# Changing a minibinder against a carbohydrate-binding module family 25 protein

How does a helical binder hold a surface that is greasy in two different ways? That was the problem posed by this site on a carbohydrate-binding module family 25 domain-containing protein from Cystobacterineae. One part was a leucine-rich helix and loop near the N-terminus. The other was built of strands and loops bearing broad aromatic rings, with polar groups among them. Burying such surfaces can be favorable, provided that the shapes match and the polar groups keep their partners.

Target sequence: MRNLIRSLPATLTLLLPGLATAETTWVITASVPVVGAGGGSVYHQFTLNTGVWPVAPGHAAGVAYTWDGWRTTNWGTLQWKYNQSNTYGSQDEVWAGNFNIPPWVSPIVIEYAIYVDDASGARTWNNNGGSNYVCAP

Starting binder, 94 residues: QESVAEIAKNSQRKQNKAIKKQMKAWAKALKKLEKILKKFDDSPATRRFLKLVRKALRFIAKHKNSNDGRDQRRFLVLMQKVQQKFQQLLQLLQ

The structures and outcomes here were all computed, so experiments might tell a different story.

At the outset, the beginning of the binder's first helix lay against the target's W70, W75 and W125, and its later turns followed the target's leucine-rich segment from L8 to L19. The binder's third helix met the target's W26, W53, Y88 and D92, then joined the first along the leucines. Each design was made from the working design, the best one up to that point, and compared with it. Throughout, the changed residues belong to the binder and the residues they touch belong to the target.

Design 1. We began with K9E, a charge reversal in the first helix, where the lysine had rested against the target's G130. The modelled interaction stayed about the same, and the starting binder remained the working design. The glutamate only grazed N127 and G130. Neither side chain had a charged partner on the target, which may be why the sign mattered so little.

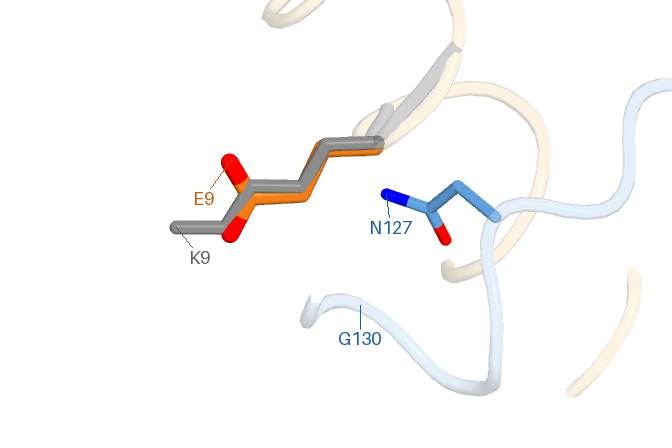
The binder's K9E change beside target residues N127 and G130, with the old side chain in gray, the new one in orange and the target's residues in blue. Only one of the repeated predictions is pictured each time, with dashes for its possible hydrogen bonds; some don't hold up in repeat predictions, and the text doesn't count them.

Design 2. R74E reversed a charge in the third helix, where the arginine had lain against the target's Y88 and hydrogen-bonded to it. The predicted effect was positive, and this became the working design. The glutamate hardly reached Y88, but the binder's L78 now met that ring, and its Q12 and F40 picked up the target's N126 and I5. The local contacts did not readily explain the gain. Possibly, relieving the positive charge of this arginine-rich stretch let the helix settle better.

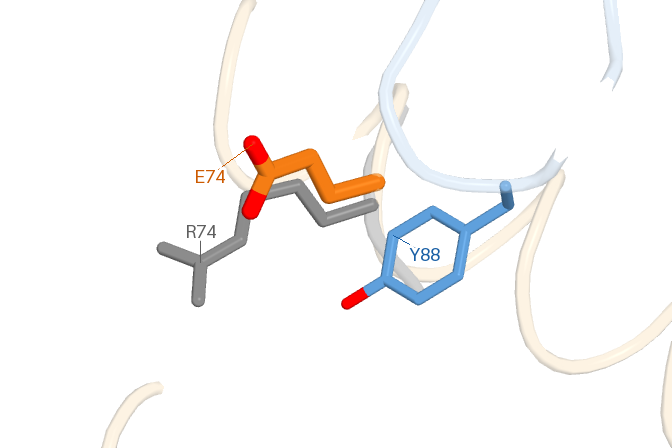
The R74E change beside the target's Y88.

Design 3. Next came Q22L in the first helix and G69E in the third. The glutamine had brushed the target's G18, L19 and A20, while the glycine had been just within reach of T24, T25, W26 and N126. The modelled interaction got weaker, and the pair was dropped. L22 remained marginal and E69 lay against the target's W26, while the binder's R70 lost that ring and its L76 lost the target's L19. A charged side chain in place of glycine may have crowded its neighbors, though the two changes could not be judged separately.

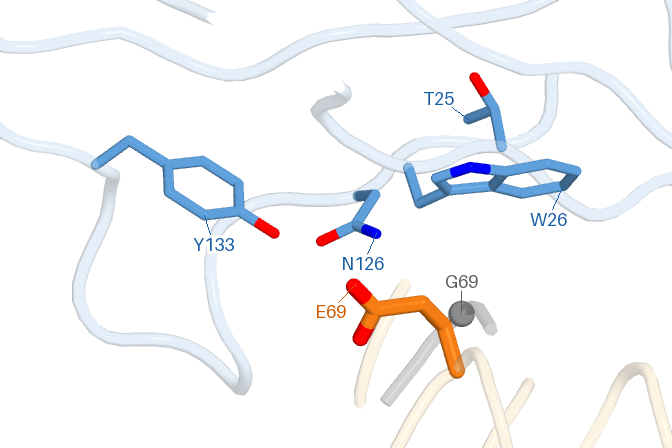
The G69E change with the target's T25, W26, N126 and Y133.

Design 4. F40I put a smaller, branched side chain late in the first helix, where the phenylalanine had covered the target's I5 and L8. There was no appreciable predicted effect, so the working design stood. The isoleucine made only glancing contact with L8 and L12, suggesting that the ring had contributed little at this edge of the site.

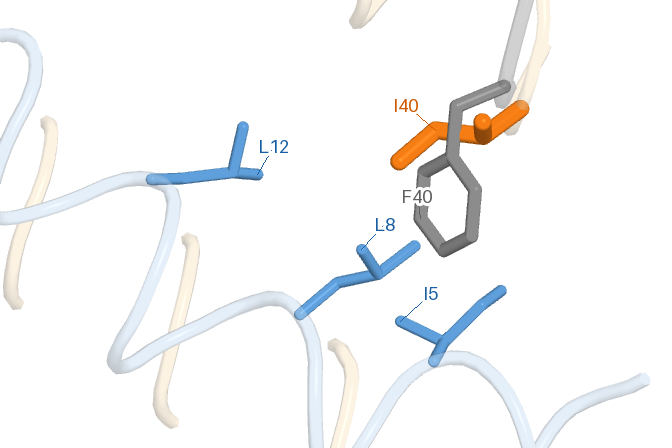
The F40I change near the target's I5, L8 and L12.

Design 5. Q15M and L33Y both fell in the first helix. The glutamine had skimmed the target's E23, T24, T124 and W125, and the leucine had leaned on L12. The modelled interaction held level, and neither change was kept. M15 stayed peripheral, whereas Y33 spread across L12, L15 and L16 and hydrogen-bonded to the backbone of L12. A new hydrogen bond often just replaces one to water, which may be why this richer contact brought no net gain.

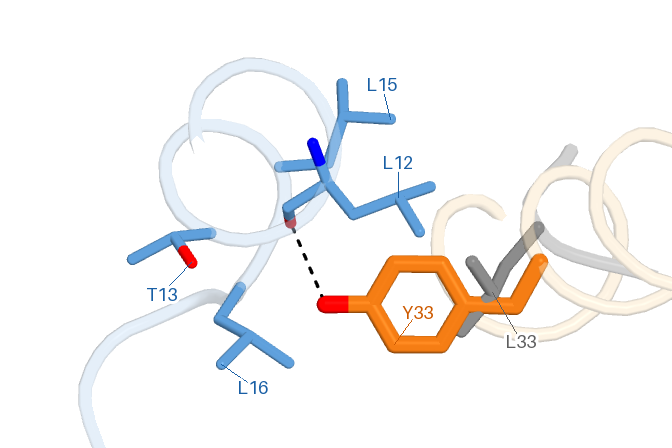
The L33Y change among the target's L12, T13, L15 and L16.

Design 6. R73L and E74I made two neighbors in the third helix hydrophobic. R73 had lain against the target's W26 and W53 and formed a salt bridge with D92, while E74 had scarcely met Y88. Here the predicted effect was negative, and both changes were discarded. L73 still touched both tryptophans and I74 rested on Y88, but the salt bridge was gone. Leaving the target's D92 without its partner was a plausible cost, although the isoleucine could have contributed too.

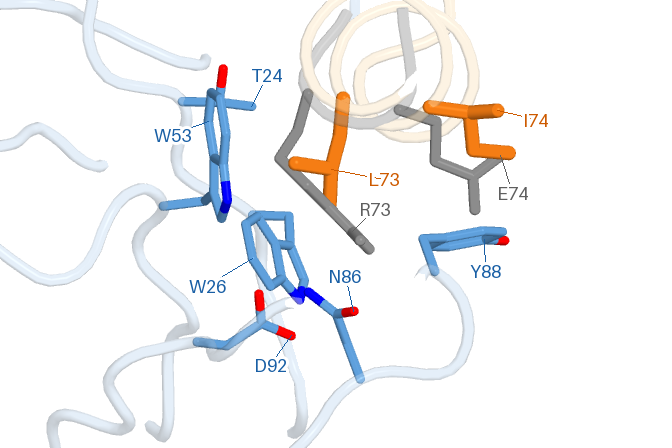
The R73L and E74I changes with the target's W26, W53, Y88 and D92.

Design 7. S11K in the first helix was paired with M79I in the third. The serine had sat against the target's W125, and the methionine against L19. The modelled interaction got much weaker, so the working design was retained. Both new residues kept those partners, and the contacts offered no clear explanation. A long, charged lysine may have fitted poorly beside the tryptophan, or the branched isoleucine may have lacked methionine's ability to mould itself to L19.

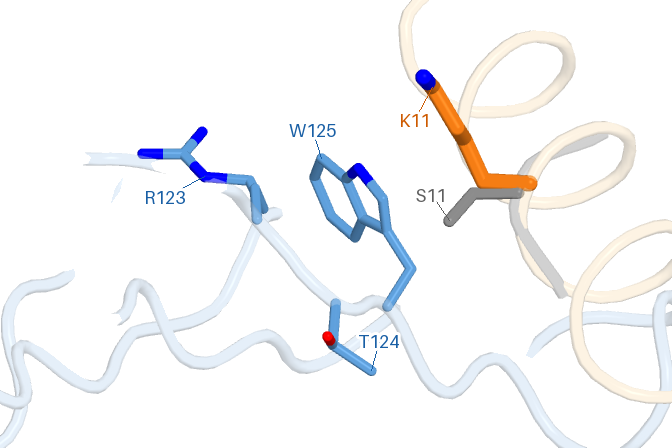
The S11K change beside the target's R123, T124 and W125.

Design 8. L30S and L76V shortened two leucines. L30, in the first helix, had only fringed the target's L16, while L76, in the third, had touched L19 and W53. The predicted effect was neutral, and the pair was not carried forward. S30 had no consistent partner, and V76 still reached both L19 and W53. Apparently the first position was dispensable for contact, and a smaller hydrophobic group sufficed at the second.

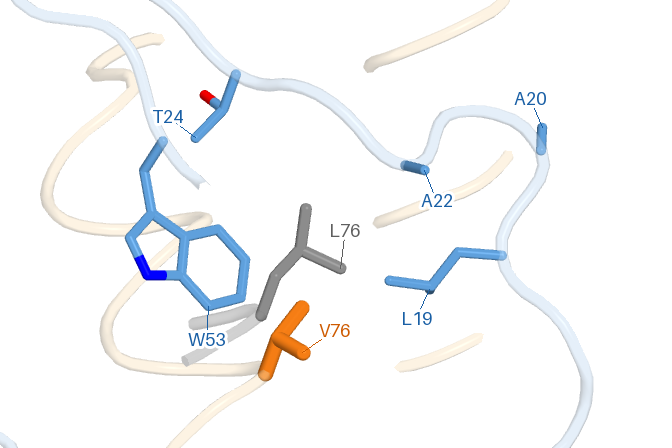
The L76V change with the target's L19, T24 and W53.

Design 9. A8Y replaced a methyl group with a phenol side chain early in the first helix, where the alanine had nestled against the target's W125 and N127. The predicted effect was strongly negative, and the alanine stayed. Y8 touched W125 but not N127, and the binder's A5 and Q12 lost the target's W70 and G129, respectively. Although Q12 found other contacts, the likely reading was that the ring needed more room than the site had and displaced the helix.

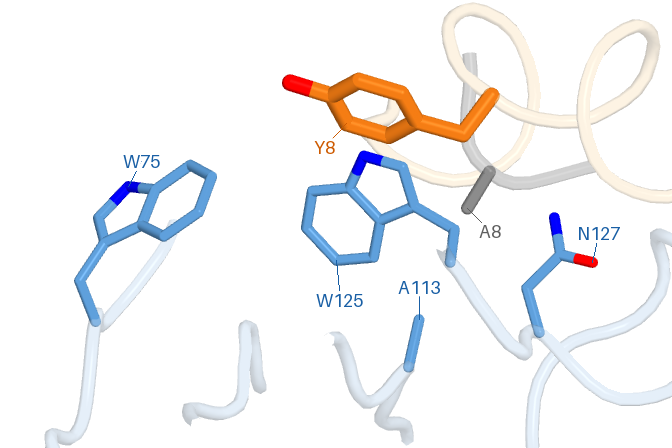
The A8Y change among the target's W75, A113, W125 and N127.

Design 10. V4Y and A8V enlarged two residues one helical turn apart. V4 had touched the target's T73, W75 and W125, and A8 had touched W125 and N127. The modelled interaction became far weaker, and the pair was set aside. The binder could no longer be placed reliably, so there were no new contacts to interpret. Crowding would fit the result of design 9, but either change might have been responsible.

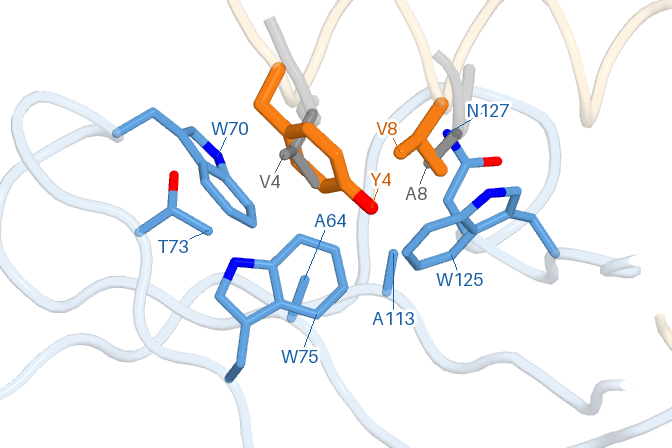
The V4Y and A8V changes with the target's W70, T73, W75, W125 and N127.

Design 11. R73W and V77W placed two tryptophans on the third helix. The arginine had engaged the target's W26, W53 and D92, and the valine had touched W53 and Y88. A large negative effect was predicted, and the working design was left as it was. Again, no trustworthy arrangement of the complex emerged. Two indoles may simply have been too bulky for this cluster of rings, and neither could replace the salt bridge.

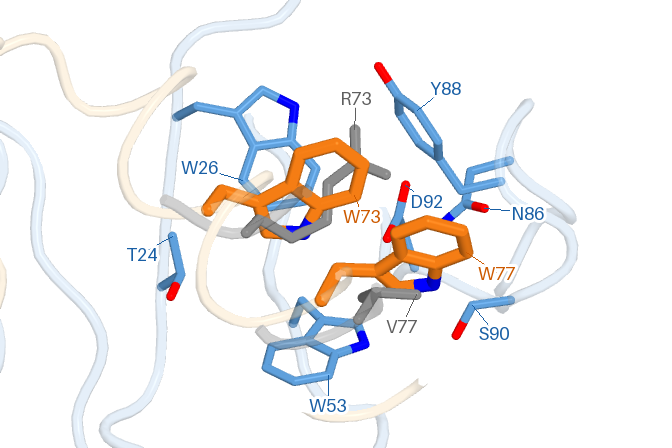
The R73W and V77W changes with the target's W26, W53, Y88 and D92.

Design 12. I36M and F86Y approached the leucine-rich segment from the first and third helices. Both old residues had touched the target's L12, and F86 had also touched L16. The modelled interaction was essentially unchanged, and neither was adopted. M36 shifted to T11, while Y86 kept L16 and hydrogen-bonded to the backbone of L12. As in design 5, this segment seemed to accept a different set of contacts without rewarding it.

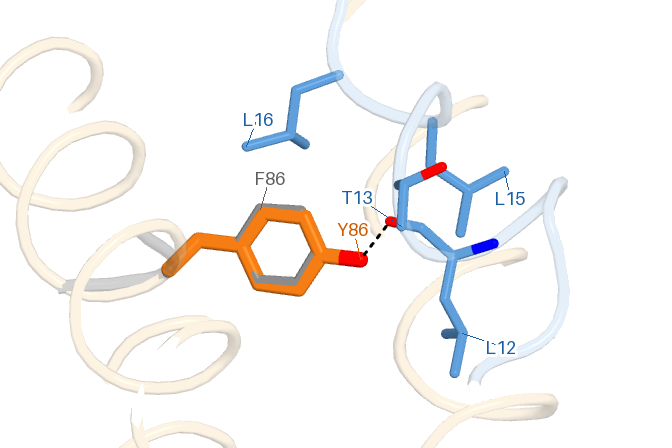
The F86Y change beside the target's L12, T13, L15 and L16.

Design 13. A5P was combined with R73Y. The alanine, near the start of the first helix, had rested on the target's W70, and the arginine had spanned W26, W53 and D92. The modelled interaction got stronger, and both changes entered the working design. P5 kept W70, in a first turn where helices tolerate proline well. Y73 lay against W26, W53 and D92 and hydrogen-bonded to N86 and D92. Tyrosine plausibly suited this mixed surface, offering a ring to the tryptophans and a hydroxyl to the polar groups, though the proline's share of the gain was unknown.

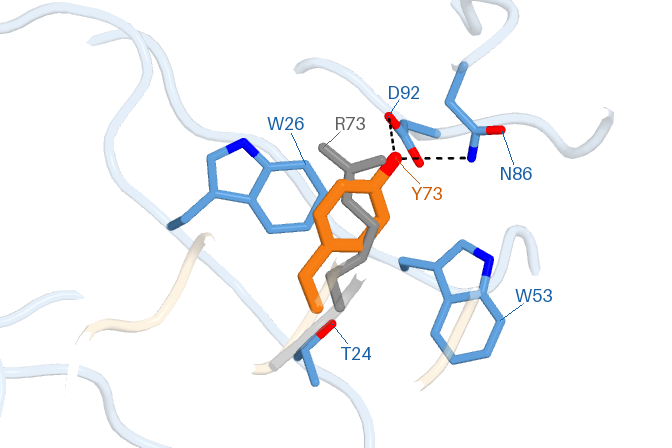
The R73Y change among the target's W26, W53, N86 and D92.

Design 14. I7V trimmed one methyl group from a first-helix residue that had come to lie against the target's W125. The predicted effect was negligible, and the isoleucine was retained. Valine reached the same ring, so the extra carbon was probably not needed.

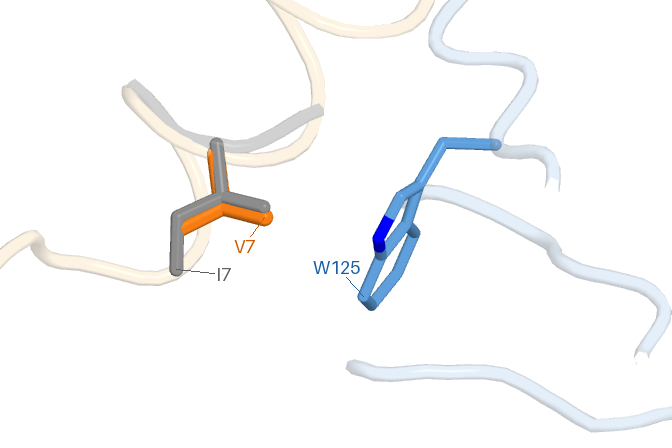
The I7V change beside the target's W125.

Design 15. V77A and K81L altered successive turns of the third helix. The valine had touched the target's W53 and Y88, and the lysine had lain along Y88. The predicted effect was strongly positive, making this the working design. A77 and L81 kept the same partners, so any explanation had to go beyond the contacts. Alanine favors helices and may have let this one sit closer, while leucine may have given Y88 a better nonpolar cover. Neither was tested alone.

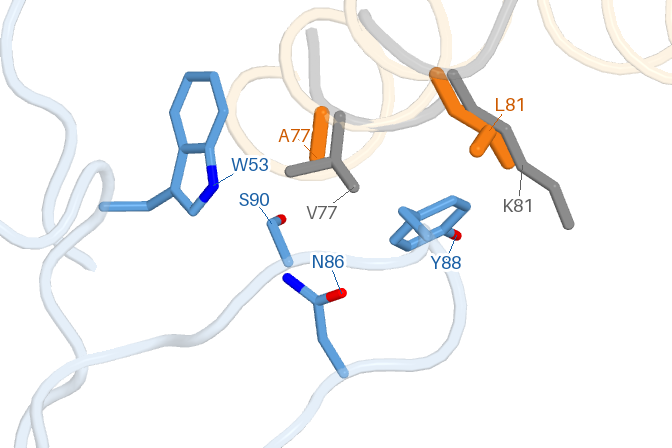
The V77A and K81L changes with the target's W53, N86, Y88 and S90.

Design 16. Y73V and M79L were both in the third helix. The tyrosine had touched the target's W26 and W53 and hydrogen-bonded to N86 and D92, and the methionine had touched L19. The modelled interaction weakened sharply, and both were rejected. V73 reached T24, W26 and W53 but could make neither hydrogen bond. L79 kept L19, while the binder's L81 lost the target's Y88. The missing polar contacts were a likely cost, echoing design 6, but replacing M79 had also accompanied the loss in design 7.

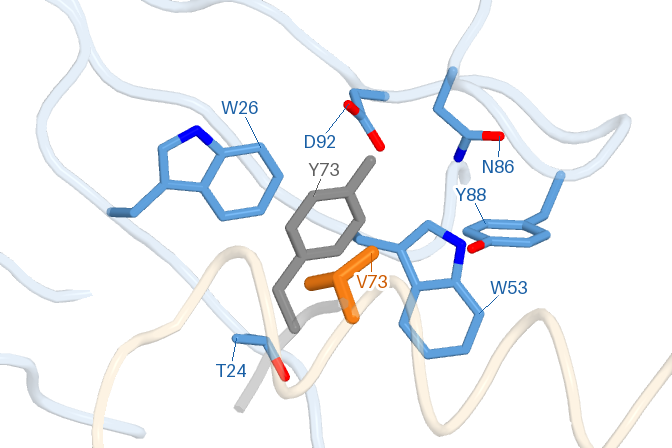
The Y73V change with the target's T24, W26, W53, N86 and D92.

The best binder overall was design 15, carrying A5P, R73Y, R74E, V77A and K81L. Its modelled interaction was much stronger than that of the starting binder, and its interface was predicted with confidence.

Final binder: QESVPEIAKNSQRKQNKAIKKQMKAWAKALKKLEKILKKFDDSPATRRFLKLVRKALRFIAKHKNSNDGRDQYEFLALMQLVQQKFQQLLQLLQ

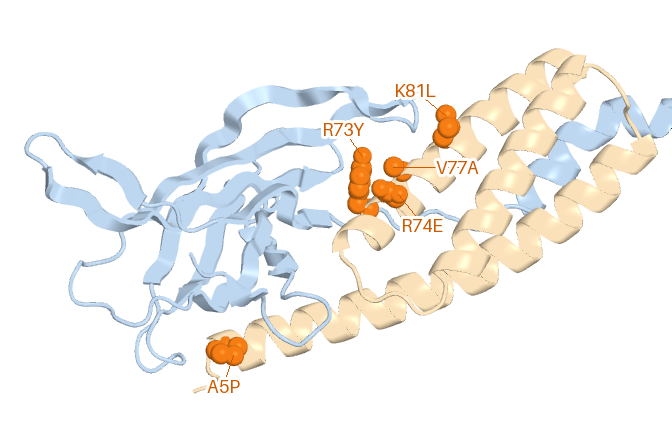
The final complex, with the target in pale blue, the binder in pale orange and the side chains that differ from the start as orange spheres.

So what did this target want? On the binder's third helix, the predictions favored tyrosine at position 73, which could meet the target's W26 and W53 while hydrogen-bonding to N86 and D92. Every pair that put leucine, valine or tryptophan there fared badly. Around the target's Y88, they favored a small alanine at binder position 77 together with leucine at 81, and glutamate over arginine at 74, where the final model showed a hydrogen bond to Y88. Binder position 76 accepted leucine or valine, while methionine remained the safer choice at 79.

On the first helix, the predictions favored compact side chains against the target's W70, W75 and W125: the binder's V4, P5, A8 and S11, with Q12 hydrogen-bonding to the backbone of the target's N127. Added bulk was the thing to avoid, most clearly at position 8. Along the target's leucine-rich segment, the binder's W26, L33, I36, F40, F86 and L90 supplied hydrophobic cover, and the changes tried among these, including tyrosines that added hydrogen bonds, brought no predicted gain.